# Edits to a nanobody designed against immunity protein Imm1

The target was immunity protein Imm1 from Actinokineospora alba.

Target sequence: MHVLTTTAPFGATLRTTDGGGVASELVVGIHDNRGALYYSDDTGSWYTHGPTPDDHGPVYAEVDFPDHSEIPAADIRAALTEYVHKQARPIGVTWKQDPFAG

Starting nanobody, numbered sequentially along the chain: QVQLQQSGGGLVQAGGSLRLSCAASGRSSSSAPIGWFRQAPGKEREFVGGIRSGGVIPTYADSVRGRFTISRDDAKATVYLQMNSLKPEDTAVYYCATYDFSSGTSLSLDNLIWGQGTQVTVSS

Backbone model:
């Protein structure tokens, strides 16, 4: 059997809803075995905080992130599963909060 | 590098409404928020509200929640601040701001890119 494997970028925006409309967003960018997440709700916005990576201006699947956002794709997949099931910001990854929204 | 051009503003009586615009040009970040700050004379600049580029969930400061609404028009790369039920204490210079992640930046208010500012004056 011949398996042709290609590493294509993957980007998605997932949302939860409540009676008032969209309650949260989770933005995903993955390329190869690395990527990053952005989460927001009406209380704030967060980006994943990765280990001291060599990334500078990281972009995954045309989604850009602040420096030091990169985490392994396996951690992203686990966080996506958590988000879908719990409808809350995943706790299985490390986050940094955007000070923009206070 | 992203550039922000503001429009709108002016003088209005208390209880009135104004709409501010913030148009982005150049390189813009797909995940970075665009938001509004304001600065009254003799006060520090304070957050008013914001929304992610491409997002649908705005955030607001408590002082404006329920009176101000943020919306955006992706085709025009423009974010709007609709200000209703204006009060004299809303008088300030209003600034829009964002990050440019494409040039490599950390999350810090010191790294924000600012619009030129728009005066809003609410008379009693």
């Amino acid at each position: 059997m011949h398996v042709l494997t290609t590493t294509a970028p993957f980007g998605a925006t997932l949302r939860t809803t409540d009676g008032g409309g969209v309650a949260s967003e989770l933005v995903v960018g993955i390329h190869d075995n690395r990527g990053a997440l952005y989460y927001s709700d009406d209380t704030g916005s967060w980006y994943t905080h990765g280990p001291t990576p060599d990334d500078h201006g990281p972009v995954y699947a045309e989604v850009d992130f602040p420096d030091h956002s990169e985490i392994p794709a396996a951690d992203i997949r686990a966080a996506l599963t958590e988000y879908v099931h719990k409808q809350a910001r995943p706790i299985g990854v490390t986050w940094k909060q955007d000070p923009f929204a206070g | 590098q992203v550039q922000l051009q503001q429009s709108g503003g002016g003088l209005v009586q208390a209880g009135g409404s104004l709409r501010l615009s913030c148009a982005a040009s150049g390189r813009s970040s797909s995940s970075a928020p665009i938001g509004w700050f304001r600065q009254a004379p003799g006060k520090e600049r304070e957050f008013v509200g914001g929304i992610r580029s491409g997002g649908v969930i705005p955030t607001y400061a408590d002082s404006v929640r329920g009176r101000f609404t943020i919306s955006r028009d992706d085709a025009k790369a423009t974010v709007y601040l609709q200000m209703n039920s204006l009060k004299p204490e809303d008088t300030a210079v209003y600034y829009c701001a964002t990050y440019d992640f494409s040039s490599g930046t950390s999350l810090s208010l010191d790294n924000l890119i600012w619009g030129q500012g728009t005066q809003v004056t609410v008379s009693s």

All structures and effects on binding described here came from computational prediction, not from laboratory measurement.

Step 1. With threonine in place of Ser31 (CDR1) and tyrosine in place of Arg52 (CDR2), the nanobody was predicted to be an equivalent binder. Thr31 kept serine's hydrogen bonds to target Tyr47 and Asp64 and added packing against target Val27, Tyr38, Tyr47 and Phe65. Tyr52 gave up arginine's salt bridge with target Glu25, escaped the like charge of target Arg15, and hydrogen-bonded to target Ser45 and Asp98. Gains and losses may have cancelled, and the starting design remained the incumbent.

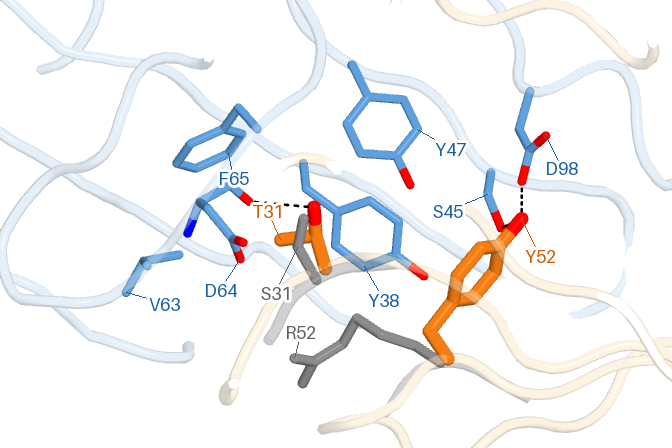
Threonine in place of Ser31 and tyrosine in place of Arg52, with old side chains gray, new ones orange, and target residues including Tyr38, Ser45, Tyr47, Asp64 and Asp98 blue. These views use one predicted model apiece and draw its polar contacts as dashes; the text follows the consensus of the predictions, so the two can differ.

Step 2. Tyrosine in place of Ile34 (CDR1), with glutamine in place of Ile57 (CDR2), had a strongly unfavorable predicted effect on binding. Position 34 only grazed target Phe100 before and after. Ile57 had rested against target Val22, Ser24, Glu25 and Asp41, whereas the polar glutamine made no lasting contact. That lost packing was a plausible cause, although the bulky tyrosine could also have disturbed the nanobody's fold.

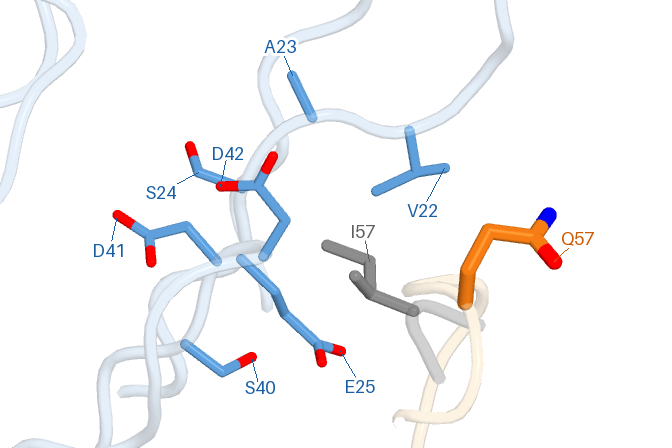
Glutamine in place of Ile57, with target Val22, Ser24, Glu25 and Asp41.

Step 3. With valine in place of Ile34 and serine in place of Thr59 (CDR2), the nanobody was expected to bind more loosely. Both positions stayed peripheral, 34 near target Phe100 and 59 near target Asp41 and Asp42. Elsewhere, binder Arg52 lost its packing on target Val27, and binder Tyr99 its hydrogen bond to target Asp98. The smaller side chains may have given neighboring loops less support, but neither edit was tested alone.

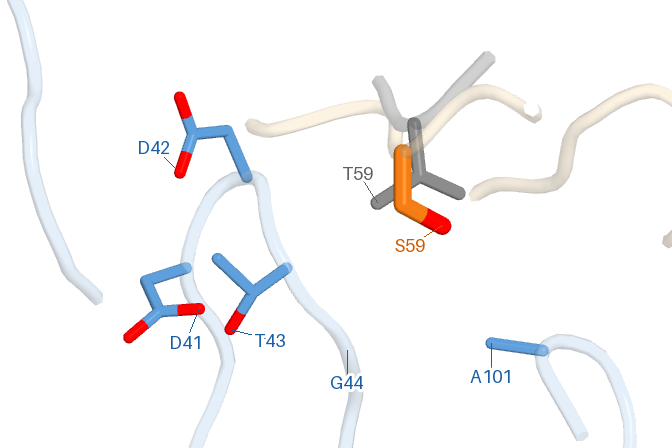
Serine in place of Thr59, with target Asp41, Asp42, Gly44 and Ala101.

Step 4. Isoleucine in place of Thr98, at the base of CDR3, seemed to hurt binding in the model. Threonine had only brushed target Phe100, and isoleucine made no persistent contact. Binder Pro33 and Leu109 gained packing, while the backbone of binder Ser30 lost its hydrogen bond to target Asp64. These scattered shifts did not clearly explain the result.

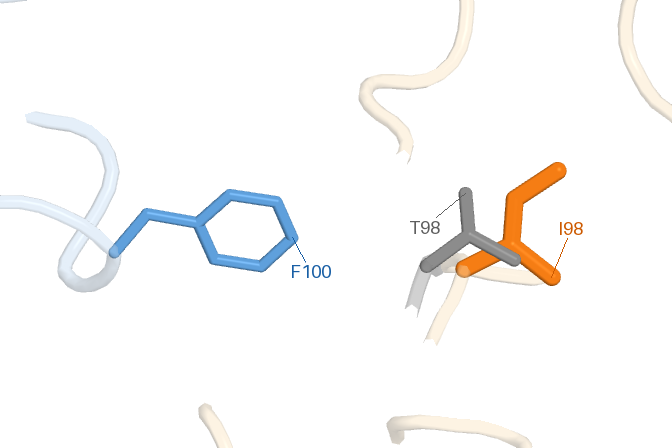
Isoleucine in place of Thr98, with target Phe100.

Step 5. For histidine in place of Thr105 (CDR3), the model returned impaired binding. The hydrogen bond between this residue's backbone and that of target Asp67 survived, but a further bond from the binder backbone to Asp67 disappeared. Since these contacts ran through the main chain, the compact threonine probably served to shape the loop, a role the larger ring filled less well.

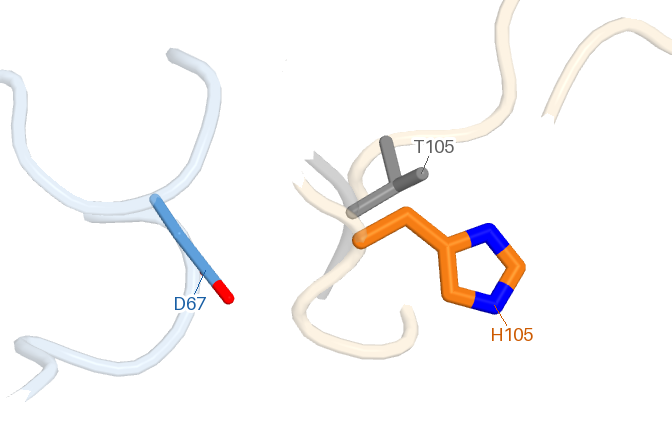
Histidine in place of Thr105, with target Asp67.

Step 6. Under the variant with leucine in place of Ile57, the computed interaction with the target was essentially unaffected. Leucine still lay against target Ser24, Glu25 and Asp41, though no longer against Val22. An aliphatic side chain of the same size evidently covered this surface adequately. The starting design stayed the incumbent.

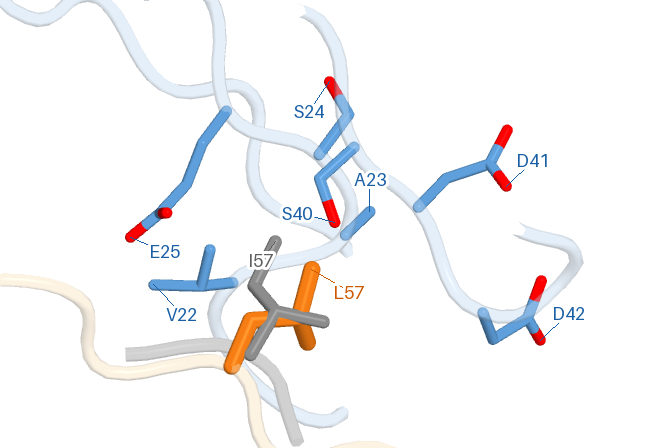
Leucine in place of Ile57, with target Val22, Ser24, Glu25 and Asp41.

Step 7. With leucine in place of Ser102 (CDR3), the nanobody was predicted to be a superior binder. Serine had scarcely reached target Asp64, whereas the longer leucine packed against it. Binder Ser31 gained a further hydrogen bond to Asp64, binder Thr59 met target Ala101, and binder Arg52 no longer sat close to target Arg15. Leucine may have helped by partly shielding the hydrogen bonds between CDR1 and Asp64 from water. This variant became the incumbent.

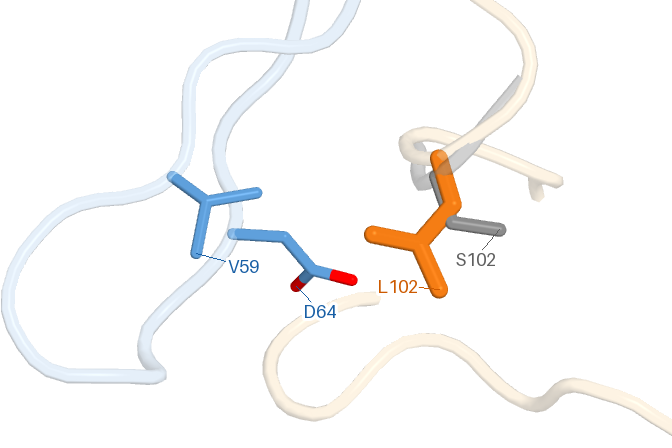
Leucine in place of Ser102, with target Val59 and Asp64.

Step 8. The computed effect of phenylalanine in place of Leu107 (CDR3) was strongly unfavorable. Leucine had nestled among target Tyr47, Pro66, Lys96 and Asp98. Phenylalanine kept those neighbors, reached target Gln97 and Pro99, and added a backbone hydrogen bond to Lys96. However, binder Thr105 lost a hydrogen bond to target Asp67, and binder Thr59 left target Ala101. The ring may have been too large for the site, so that touching more of the target did not mean fitting it better.

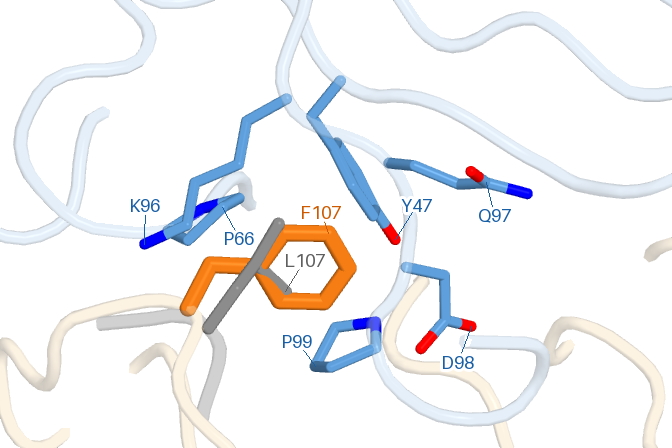
Phenylalanine in place of Leu107, with target Tyr47, Pro66 and Lys96 through Pro99.

Step 9. With asparagine in place of Thr98, the nanobody was expected to bind much more loosely. The marginal contact with target Phe100 vanished, binder Thr105 lost a hydrogen bond to target Asp67, and binder Arg52 again approached the positive charge of target Arg15. Because a hydrophobic and a polar replacement had now both fared poorly, threonine probably mattered for supporting CDR3 more than for touching the target.

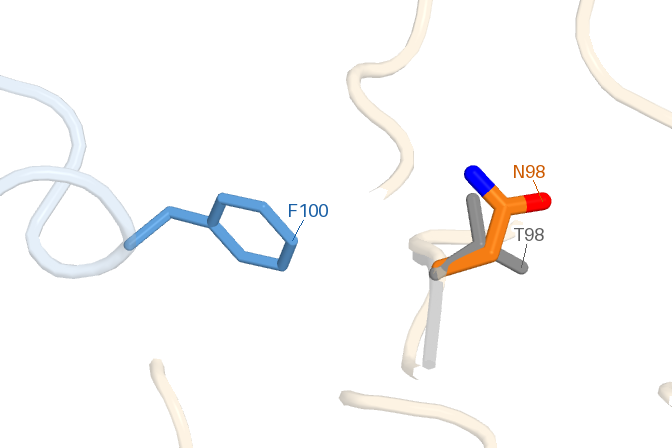
Asparagine in place of Thr98, with target Phe100.

Step 10. Alanine in place of Ser29 (CDR1) appeared to hurt modelled binding severely. Serine had hydrogen-bonded to target Asp64, and alanine lacks the hydroxyl needed to do so. The variant could not be placed reliably on the target, so its contacts were unknown. The result suggested that this small polar contact helped anchor CDR1.

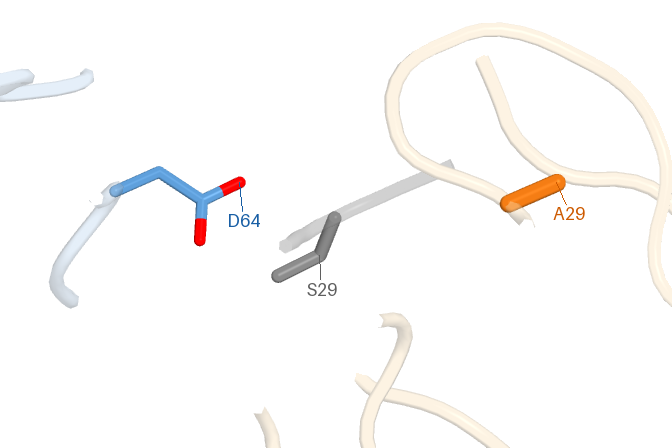
Alanine in place of Ser29, with the variant laid onto the earlier design's pose beside target Asp64.

Step 11. The prediction for lysine in place of Ile57 was impaired binding. Despite the acidic target residues Glu25 and Asp41 nearby, lysine formed no salt bridge and only skimmed target Val22, abandoning isoleucine's packing. Binder Val56 also left target Arg15, and binder Ser31 lost hydrogen bonds to target Asp64. Together with the glutamine and leucine variants, this suggested that the position needed hydrophobic coverage more than a complementary charge.

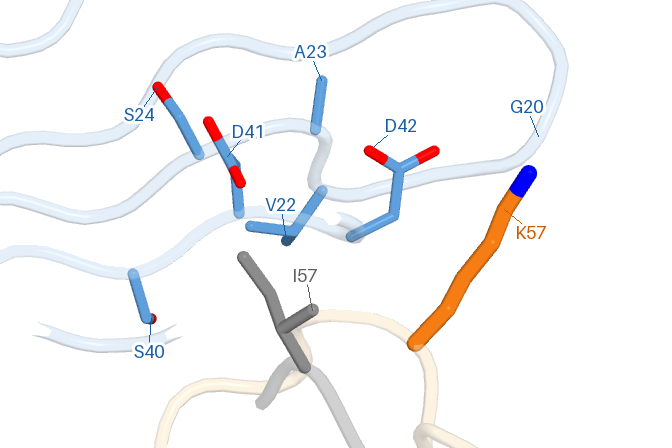
Lysine in place of Ile57, with target Val22, Ser24, Asp41 and Asp42.

Step 12. With tyrosine in place of Arg52 and asparagine in place of Leu107, the modelled interaction was strongly disfavored. In the incumbent, Arg52 had packed against target Val27 and Tyr38, and Leu107 against target Tyr47, Pro66, Lys96 and Asp98. No dependable binding arrangement emerged for the variant. Tyr52 had been tolerated alongside Thr31 in step 1, so the loss of leucine's nonpolar surface was the likelier cause, though this was not isolated.

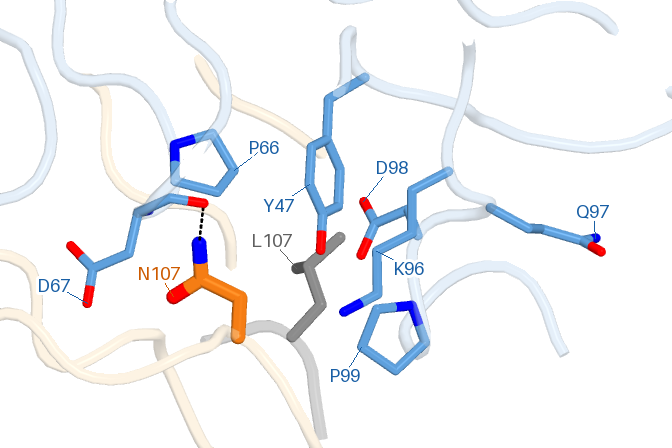
Asparagine in place of Leu107, with target Tyr47, Pro66, Lys96 and Asp98.

Step 13. With threonine in place of Ser31 and leucine in place of Ile57, the nanobody was predicted to be a superior binder. Thr31 traded some of serine's hydrogen bonding to target Asp64 for a backbone bond to target Tyr47, while keeping the bond to the Asp64 backbone. With its extra methyl group, it also packed against target Tyr38, Tyr47 and Phe65. Leu57 covered target Val22, Ser24 and Glu25 but no longer Asp41. Leucine alone had been neutral in step 6, which pointed toward the new aromatic packing, although threonine was never tested alone. Both edits joined Leu102 in the new incumbent.

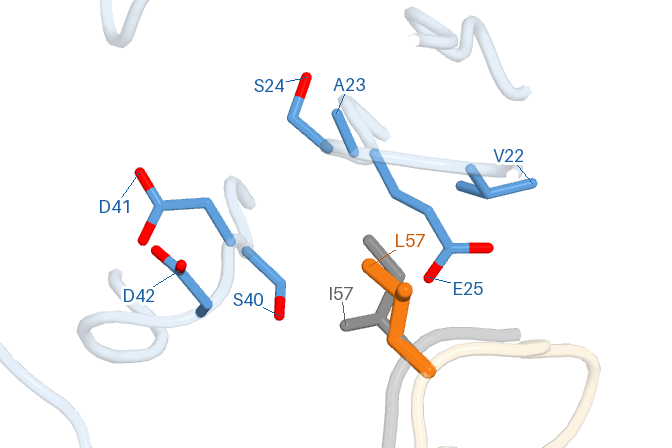
Leucine in place of Ile57, with target Val22, Ser24, Glu25 and Asp41.

Step 14. Aspartate in place of Ser29, with alanine in place of Leu112 (CDR3), had a strongly unfavorable computed effect. Asp29 lost serine's hydrogen bond to target Asp64, and neighboring binder Ser30 lost its bonds to that residue too. Repulsion between the carboxylates was a likely reason, consistent with the need for a hydroxyl suggested by step 10. Ala112 still touched target Phe100, but its smaller surface may have added to the loss.

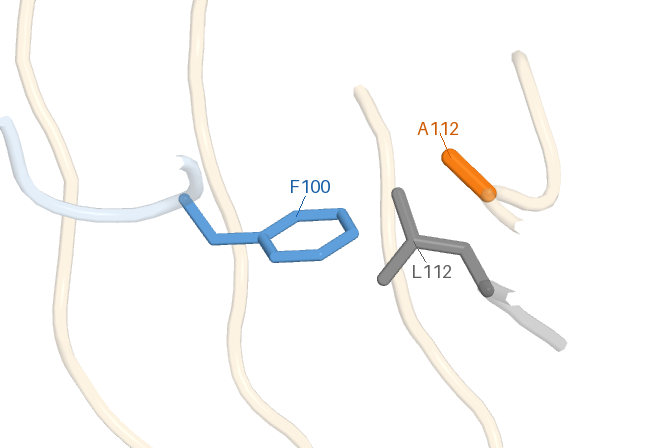
Alanine in place of Leu112, with target Phe100.

Step 15. With phenylalanine in place of Tyr99 (CDR3), the nanobody was expected to bind far more loosely. Tyrosine had hydrogen-bonded to target Asp98 and packed against target Asp98 and Phe100. Phenylalanine, which lacks only the hydroxyl, retained none of these contacts, and binder Thr31 also lost its packing on target Tyr47 and Phe65. The hydroxyl apparently held the ring in position.

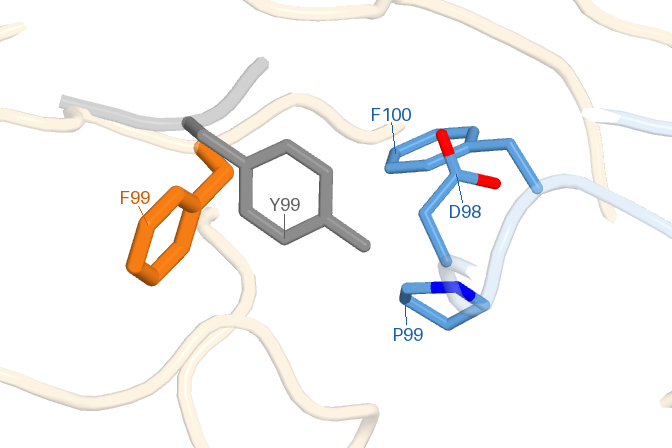
Phenylalanine in place of Tyr99, with target Asp98, Pro99 and Phe100.

Step 16. Lysine in place of Thr105, with histidine in place of Leu112, seemed to hurt predicted binding greatly. Lys105 lost the main-chain hydrogen bond to target Asp67 and hardly touched it, despite their opposite charges. His112 remained against target Phe100, but binder Thr31 lost its hold on target Tyr47 and Phe65. As in step 5, a larger side chain at 105 may have distorted the loop, though the share due to His112 was unknown.

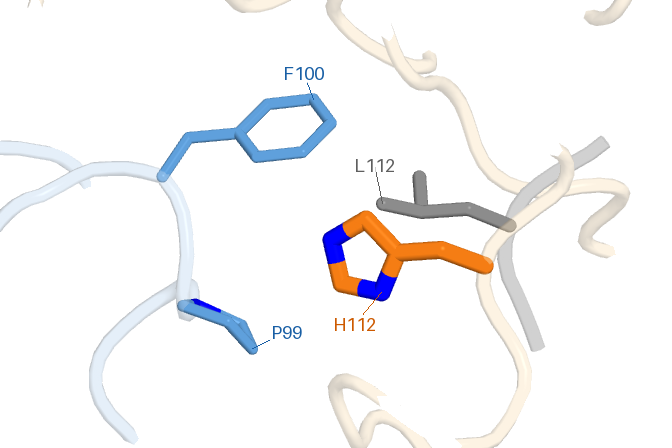
Histidine in place of Leu112, with target Pro99 and Phe100.

Step 17. For lysine in place of Thr31 and threonine in place of Ile34, the model gave greatly impaired binding. Lys31 lost threonine's aromatic packing and its hydrogen bonds to target Tyr47 and Asp64, making only glancing contact with target Glu62. Binder Ser30 also released Asp64, while position 34 stayed at the edge of target Phe100. The long, charged lysine probably did not fit where serine and threonine had, but Thr34 may also have contributed.

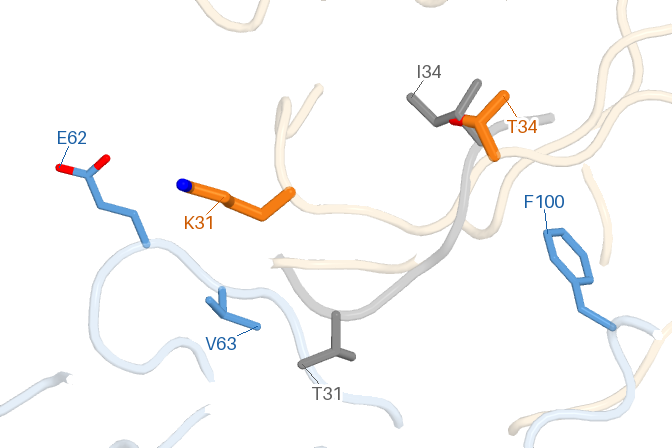
Lysine in place of Thr31 and threonine in place of Ile34, with the old binder laid onto the new pose beside target Glu62, Val63 and Phe100.

The best design was the incumbent from step 13, carrying Thr31, Leu57 and Leu102. It was predicted to bind better than the starting nanobody, and its interface was modelled with confidence.

Final sequence: QVQLQQSGGGLVQAGGSLRLSCAASGRSSSTAPIGWFRQAPGKEREFVGGIRSGGVLPTYADSVRGRFTISRDDAKATVYLQMNSLKPEDTAVYYCATYDFLSGTSLSLDNLIWGQGTQVTVSS

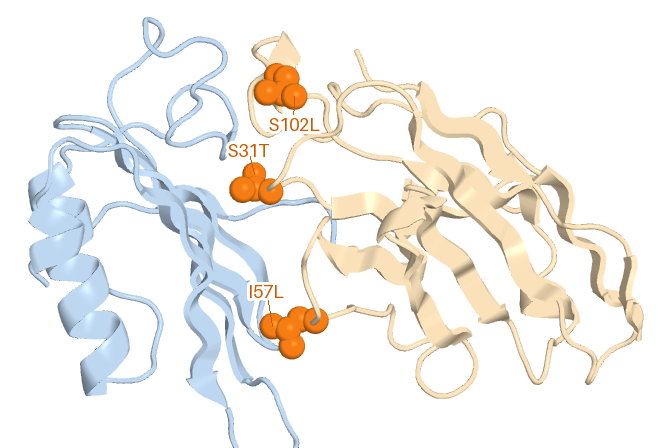
The whole final complex, with the target pale blue, the binder pale orange and the side chains that differ from the start as orange spheres.

The predictions favored small hydroxyl-bearing residues in CDR1, where binder Ser29, Ser30 and Thr31 hydrogen-bonded to target Asp64, with Leu102 packed against the same aspartate. Thr31 also met the aromatic group of target Tyr38, Tyr47 and Phe65. In CDR3, the preferred residues were tyrosine at 99 to bond with target Asp98, compact threonine at 105 beside target Asp67, and leucine at 107 against target Tyr47 and Pro66. In CDR2, position 57 suited leucine or isoleucine over target Val22, Ser24 and Glu25, while the salt bridge from binder Arg52 to Glu25 appeared replaceable in one paired edit. Binder Pro33, Phe37, Phe47 and Leu112 surrounded target Phe100, and binder Phe101 lay against target Tyr47, Phe65 and Pro66, although none of these was edited alone.

The predictions argued against removing the hydroxyl at binder position 29 or 99, enlarging 105 or 107, and placing polar residues at 57. Lysine near the target's acidic residues brought no predicted benefit in any variant. They also favored leaving binder Thr98 and, less certainly, Ile34 unchanged, even though both made little contact with the target.